Redesigning a minibinder for holo-[acyl-carrier-protein] synthase

The target is holo-[acyl-carrier-protein] synthase from a Clostridiales bacterium.

Target sequence: MIKGLGLDLCEISRMDKLLENDRFLNRFFTEAEAGYIRSKGKTAGQTAAGIYAAKEALAKALGTGITFDLKEIEVVHDEAGKPGYRLTGKAAEMSGGDHFLLSVSHDGGISAAVCVREQEH

Starting binder: MAEKKYTDAEKALVQNAAVLIALLANKKGKVTITAKAGGKTYDFEAKKPKSKEGQEKVEEIIKKLFEIADQGLDLTLTIRAGKKKVIELILRNQ

This is the structural model for those sequences.
């Protein structure tokens, strides 16, 4: 059963600007995410925008707004590059053991993320 | 109600459509979406996806596409910018 969903769009150029120093990156991204973003070179802003949008989309799918640290919503990638979520802290508690599906794509200067919250039996 | 009704194919189709709708509406300003299932046609419009209202509209469309997919019928989604077909997604429900 689909219990929630969220969509978020993040401008890549805004993220390029925010990444000119480490302050934004350290505030909203885990060390693993920051390492992944930095590894992307010229596409770091696009990657960060996608990760940031994915965090916001999950917060919307929870239906509570952002009442916890966005670092508690960690975006991870498998060896094929497929994105997914790892939740900790309050975000994990609010998830109730549900599954969160993630889709991310980029076009037209925008990264878009869709999160679908699915109840497990 | 507790039973999972969506196959992996249905979830992938709706999630991919959702991302494409948002990106295309941003790039083109406005898109229309036609869903056809079981001889019925459902029409939607998405615009201003950077705004709160536009995002909420796309989320509503996604929810309705899941509801249509839940019927277990073949589903065709067409996304248009103006009169130009940009993308067609087909789900064969087996």

All structures and changes in binding described here are computed predictions, not measurements.

The first variant puts leucine in place of Val58, which touches target Leu7, and alanine in place of Phe66, which lies against target Ile2 and Val116. Predicted binding is weaker. Leu58 keeps its contact while Ala66 only grazes Ile2, so lost packing may contribute. The starting design remains the current lead.

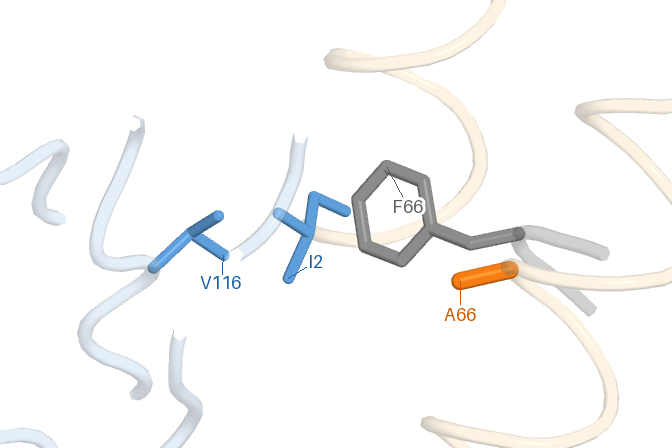
Alanine (orange) in place of Phe66 (gray), with target Ile2 and Val116 (blue). Throughout, dashed lines are the polar contacts of just the one model drawn; only those that persist from model to model count as bonds in the text.

Next, arginine replaces Leu23, serine Lys50 and aspartate Glu59. Leu23 nestles among target Ser105, His106, Asp107, Ile110 and Ala112, Lys50 pairs with target Glu11, and Glu59 hydrogen-bonds to the backbone of target Leu7. The set is predicted to be strongly deleterious. No reliable complex emerges, perhaps because a long, charged arginine suits leucine's partly nonpolar site poorly.

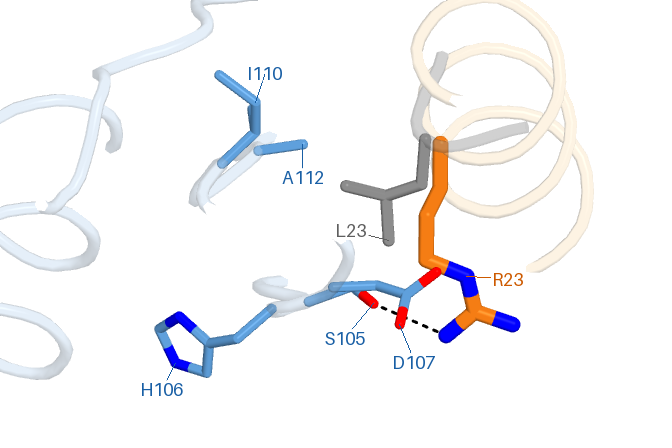
Arginine in place of Leu23, with target Ser105, Asp107 and Ile110.

Valine in place of Lys50 and leucine in place of Glu59 alter the same partners of target Glu11 and Leu7. Predicted binding is much weaker. The binder cannot be placed with confidence, leaving the cause unclear.

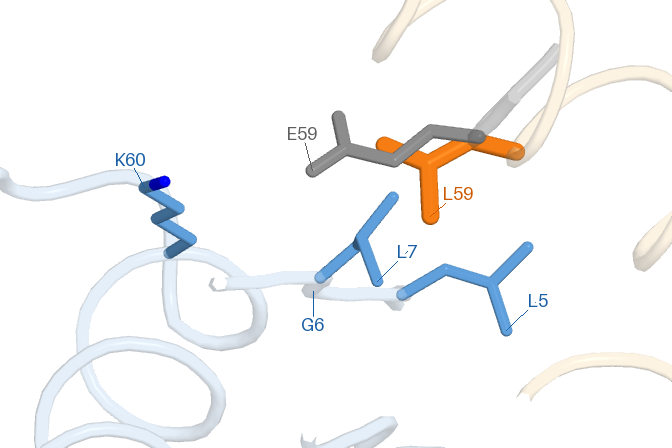
Leucine in place of Glu59, with target Gly6, Leu7 and Lys60.

Another variant has isoleucine in place of Val19, glycine in place of Ala22 and lysine in place of Glu59. Val19 touches target Ser103, Ser105 and Val114, and the others touch target Leu7. Predicted binding is far weaker, with no dependable pose. Glycine may loosen the first helix, or the lysine may repel target Lys60.

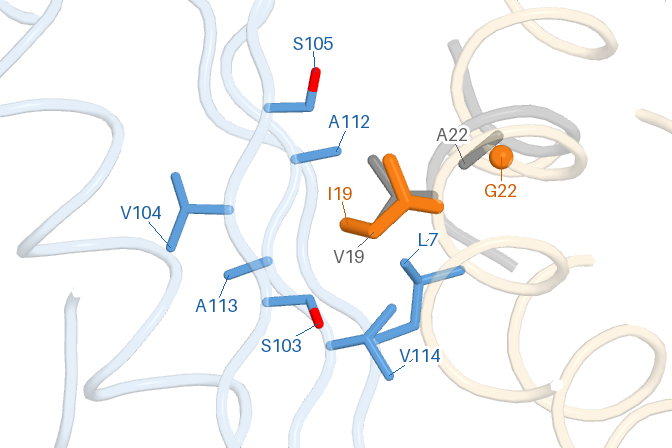
Isoleucine and glycine in place of Val19 and Ala22, with target Leu7, Ser105 and Val114.

Arginine now replaces Tyr6, tryptophan Lys11 and leucine Asn16. Tyr6 touches target Ile2, Lys11 meets target Leu101 and Glu118, and Asn16 grazes target Ser103. The combination is predicted to be highly deleterious. Without a credible complex, no contact explains the loss.

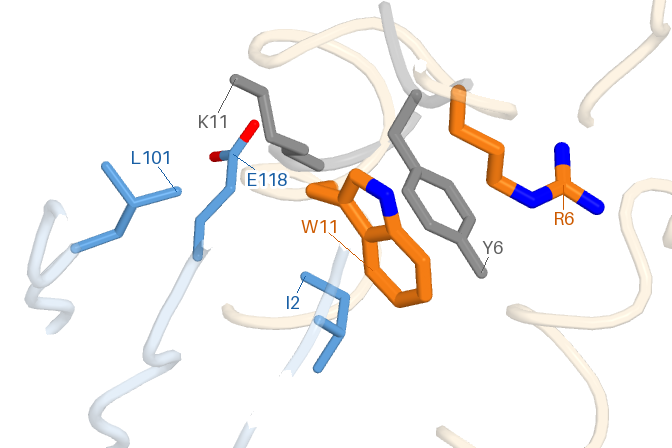
Tryptophan and arginine in place of Lys11 and Tyr6, with target Ile2, Leu101 and Glu118.

Methionine in place of Lys11, aspartate in place of Pro49 and phenylalanine in place of Glu59 change residues touching target Leu101, Leu9 and Leu7, respectively. Predicted binding is much weaker, and the pose is uncertain. Removing proline may cost both a nonpolar contact and loop rigidity.

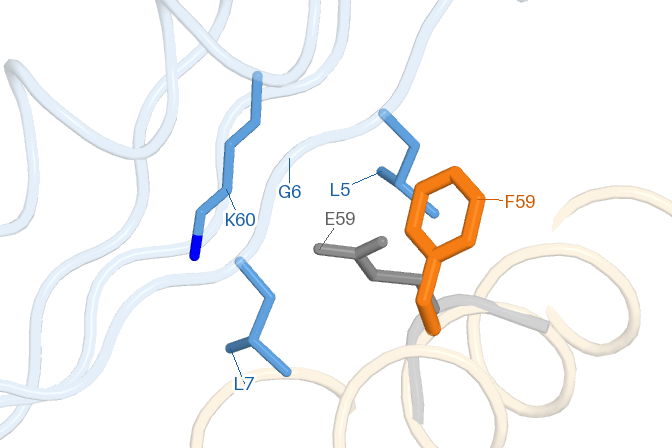
Phenylalanine in place of Glu59, with target Leu5, Leu7 and Lys60.

Asparagine replaces Lys4, which scarcely reaches target Met1, and lysine replaces Pro49, which rests on target Leu9. The pair is predicted to be strongly deleterious and yields no reliable complex. Since Lys4 makes so little contact, losing proline is the likelier cause.

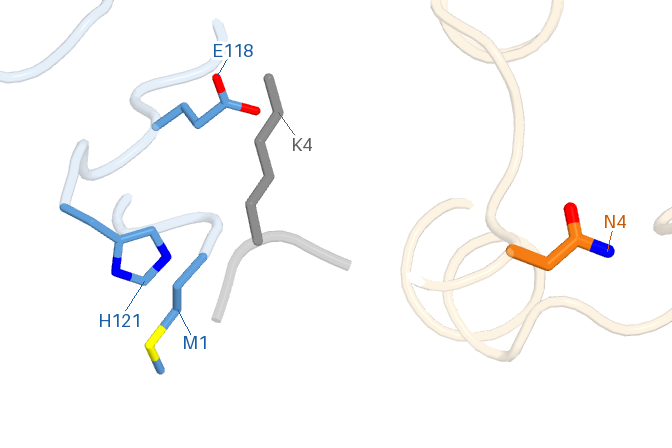
Asparagine in place of Lys4, laid onto the current lead's pose, with target Met1, Glu118 and His121.

Leucines replace Lys4 and Lys11, and glutamine replaces Asn16. Only Lys11 has substantial contacts, with target Leu101 and Glu118. These substitutions are predicted to be neutral and are not kept. Leu11 still covers Leu101 but cannot pair with Glu118, suggesting that this salt bridge is dispensable.

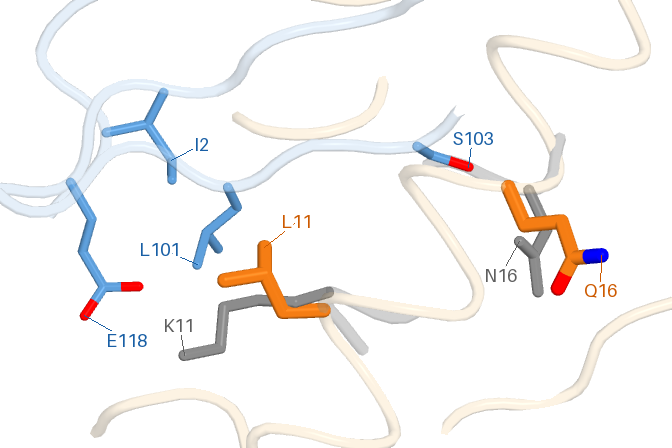
Leucine and glutamine in place of Lys11 and Asn16, with target Leu101, Ser103 and Glu118.

Valine in place of Gln15 accompanies leucine in place of Val58. Gln15 touches target Leu101 and Val116 and hydrogen-bonds to target Ser103, while Val58 touches target Leu7. Predicted binding is much stronger, and this variant becomes the current lead. Val15 sits against target Leu101, Ser103 and Val114, binder Asn16 takes over the hydrogen bond, and Leu58 stays on Leu7. A compact nonpolar residue probably suits these largely hydrophobic strands, although neither substitution is tested alone.

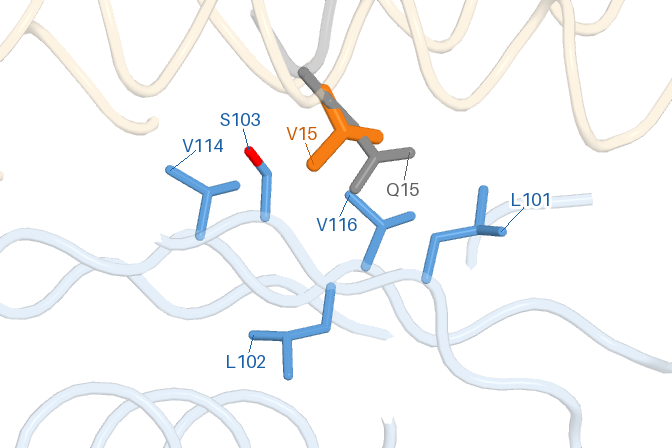
Valine in place of Gln15, with target Leu101, Ser103, Val114 and Val116.

On this background, tyrosines replace Leu23 and Lys63, and alanine replaces Pro49. Leu23 occupies the site beside target Ile110, Lys63 touches target Ile2 and Leu5, and Pro49 touches target Leu9. Predicted binding is far weaker. Tyr63 adds a hydrogen bond to the Leu5 backbone, but Tyr23 contacts only target Asp107 and Ala49 hardly reaches Leu9. The lost packing probably outweighs any gain.

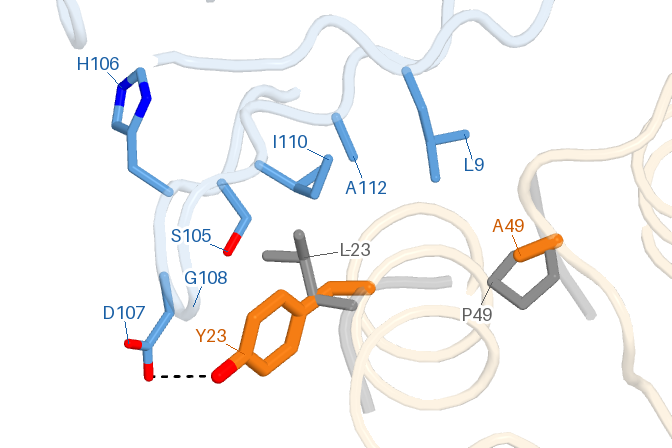
Tyrosine and alanine in place of Leu23 and Pro49, with target Leu9, Asp107 and Ile110.

Histidine in place of Gln55 and tryptophan in place of Glu59 alter residues that now touch target Leu7 and Leu5, respectively. The pair is predicted to be deleterious. His55 shifts to Leu5, and Trp59 stretches along target Ile2 through Leu5. Binder Val15 loses target Val114, so the bulky ring may unsettle the fit elsewhere.

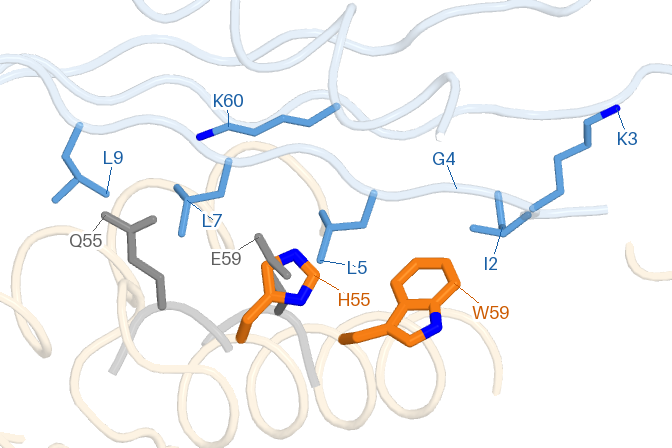
Tryptophan and histidine in place of Glu59 and Gln55, with target Ile2, Leu5 and Leu7.

Glutamate replaces Val15, aspartate Pro49 and arginine Lys63, whose contacts include target Leu101, Leu9 and Leu5, respectively. Predicted binding is much weaker, with no trustworthy pose. Burying acidic groups against hydrophobic side chains is a plausible cause.

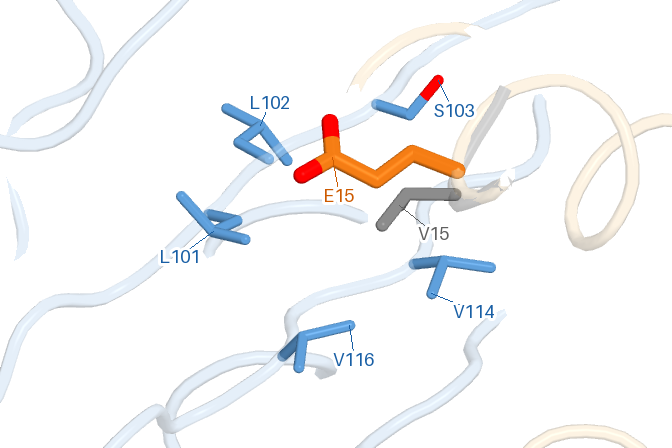
Glutamate in place of Val15, with target Leu101, Val114 and Val116.

Histidines replace Lys5 and Asp8, and tryptophan replaces Gln55. Lys5 has no stable partner, Asp8 lies near the like-charged target Glu118, and Gln55 touches target Leu7. The result is weaker predicted binding. His8 hydrogen-bonds to target Glu118 and Glu120, and Trp55 covers target Leu7 and Leu9. Binder Pro49 loses Leu9, however, suggesting that tryptophan displaces the loop.

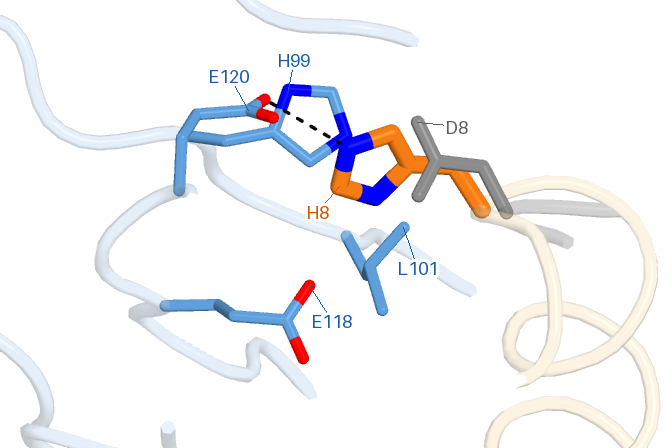
Histidine in place of Asp8, with target His99, Glu118 and Glu120.

Alanine in place of Phe66 is paired with glutamate in place of Asp70. Phe66 now touches target Leu101, Val116 and Glu118, and Asp70 hydrogen-bonds to the backbone of target Met1. This is predicted to be strongly deleterious. Both new residues touch target Ile2 instead, and Glu70 remains near Glu118. The variant may suffer from giving up contacts without easing charge repulsion.

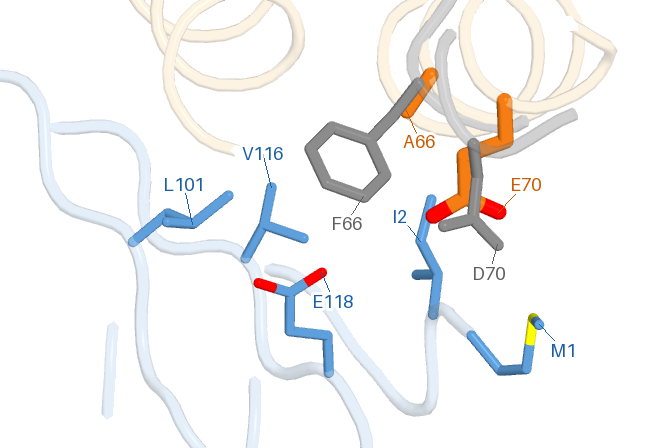
Glutamate and alanine in place of Asp70 and Phe66, with target Met1, Ile2 and Glu118.

Threonine replaces Asp8, glutamine Ala12 and alanine Phe66. Asp8 is close to target Glu118, Ala12 makes no lasting contact, and Phe66 covers target Leu101, Val116 and Glu118. The set is predicted to be beneficial and becomes the current lead. Thr8 removes a negative charge near Glu118, Gln12 hydrogen-bonds to the backbone of target Leu102, and Ala66 touches target Ile2. Given the earlier results with Ala66, the other substitutions may be compensating for it.

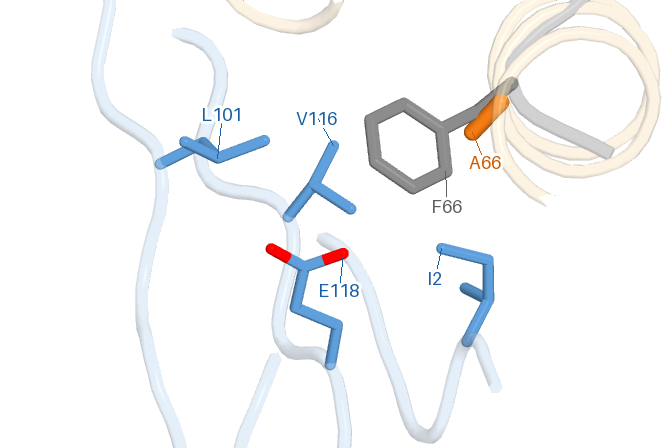
Alanine in place of Phe66, with target Ile2, Leu101, Val116 and Glu118.

Aspartate then replaces Asn16, leucine Ile62 and lysine Arg92. Asn16 hydrogen-bonds to target Ser103, Ile62 touches target Val114, and Arg92 has no regular contact. Predicted binding is essentially unchanged, so the current lead stands. Asp16 preserves the hydrogen bond and Leu62 moves to target Leu5 and Leu7, apparently an even trade.

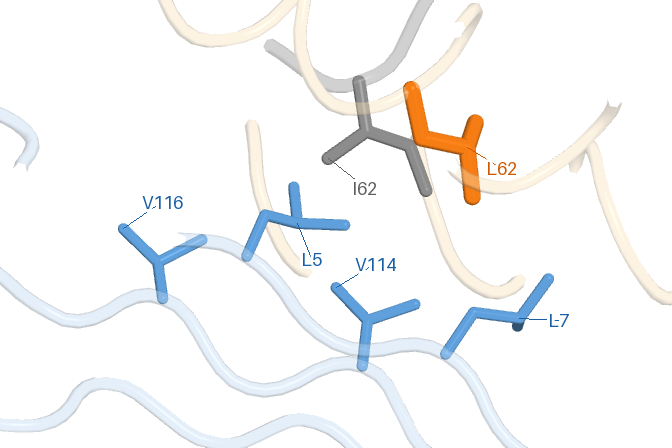
Leucine in place of Ile62, with target Leu5, Leu7 and Val114.

Glutamate replaces Lys50, which meets target Glu11 and Ile110, and leucine replaces Lys63, which touches target Leu5. The pair is predicted to be neutral and is not kept. Leu63 retains Leu5, while Glu50 loses steady contact, so the salt bridge to Glu11 seems unnecessary here.

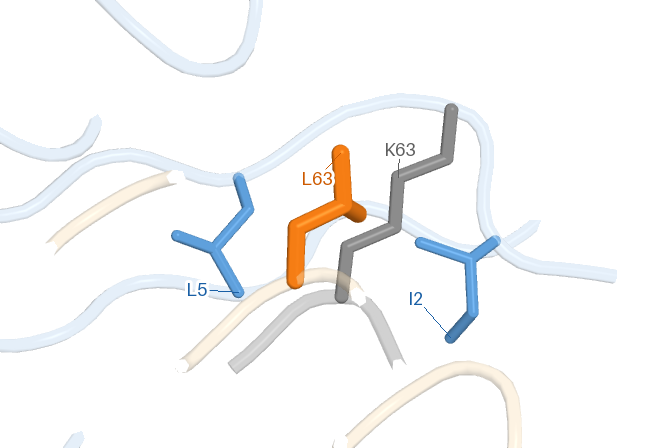
Leucine in place of Lys63, with target Ile2 and Leu5.

The best design overall carries Thr8, Gln12, Val15, Leu58 and Ala66, and its predicted binding is much stronger than that of the starting binder, with a confidently modelled interface.

Final binder: MAEKKYTTAEKQLVVNAAVLIALLANKKGKVTITAKAGGKTYDFEAKKPKSKEGQEKLEEIIKKLAEIADQGLDLTLTIRAGKKKVIELILRNQ

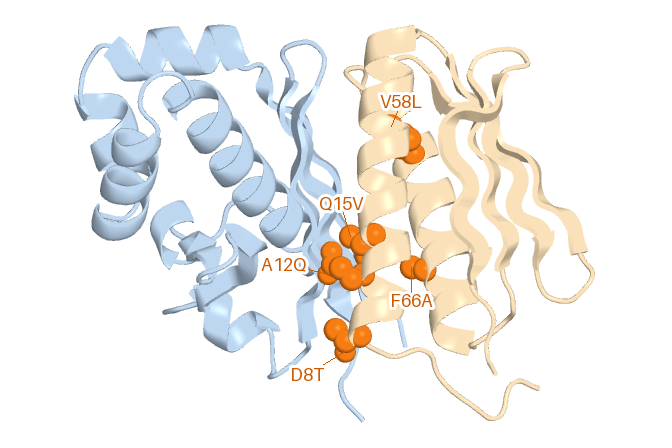
The final complex, with the target pale blue, the binder pale orange and the substituted side chains as orange spheres.

For this target, the predictions favor compact nonpolar side chains along the binder's first helix: Val15, Ala18 and Val19 over the strands bearing target Leu101 and Val114, and Leu23 beside target Ile110 and Ala112. They also favor binder Pro49 against target Leu9 and aliphatic residues at binder positions 58 and 62. Alongside this packing, they suggest hydrogen-bonding side chains at positions 12 and 16 and an uncharged one at position 8. The salt bridges from binder Lys11 and Lys50 appear optional.

Because every variant combines substitutions, these assignments are inferences. On that evidence, the predictions argue against charge at binder position 15, arginine or tyrosine at 23, replacing Pro49 or Glu59, bulky rings at 55, and shrinking Phe66 without compensation elsewhere.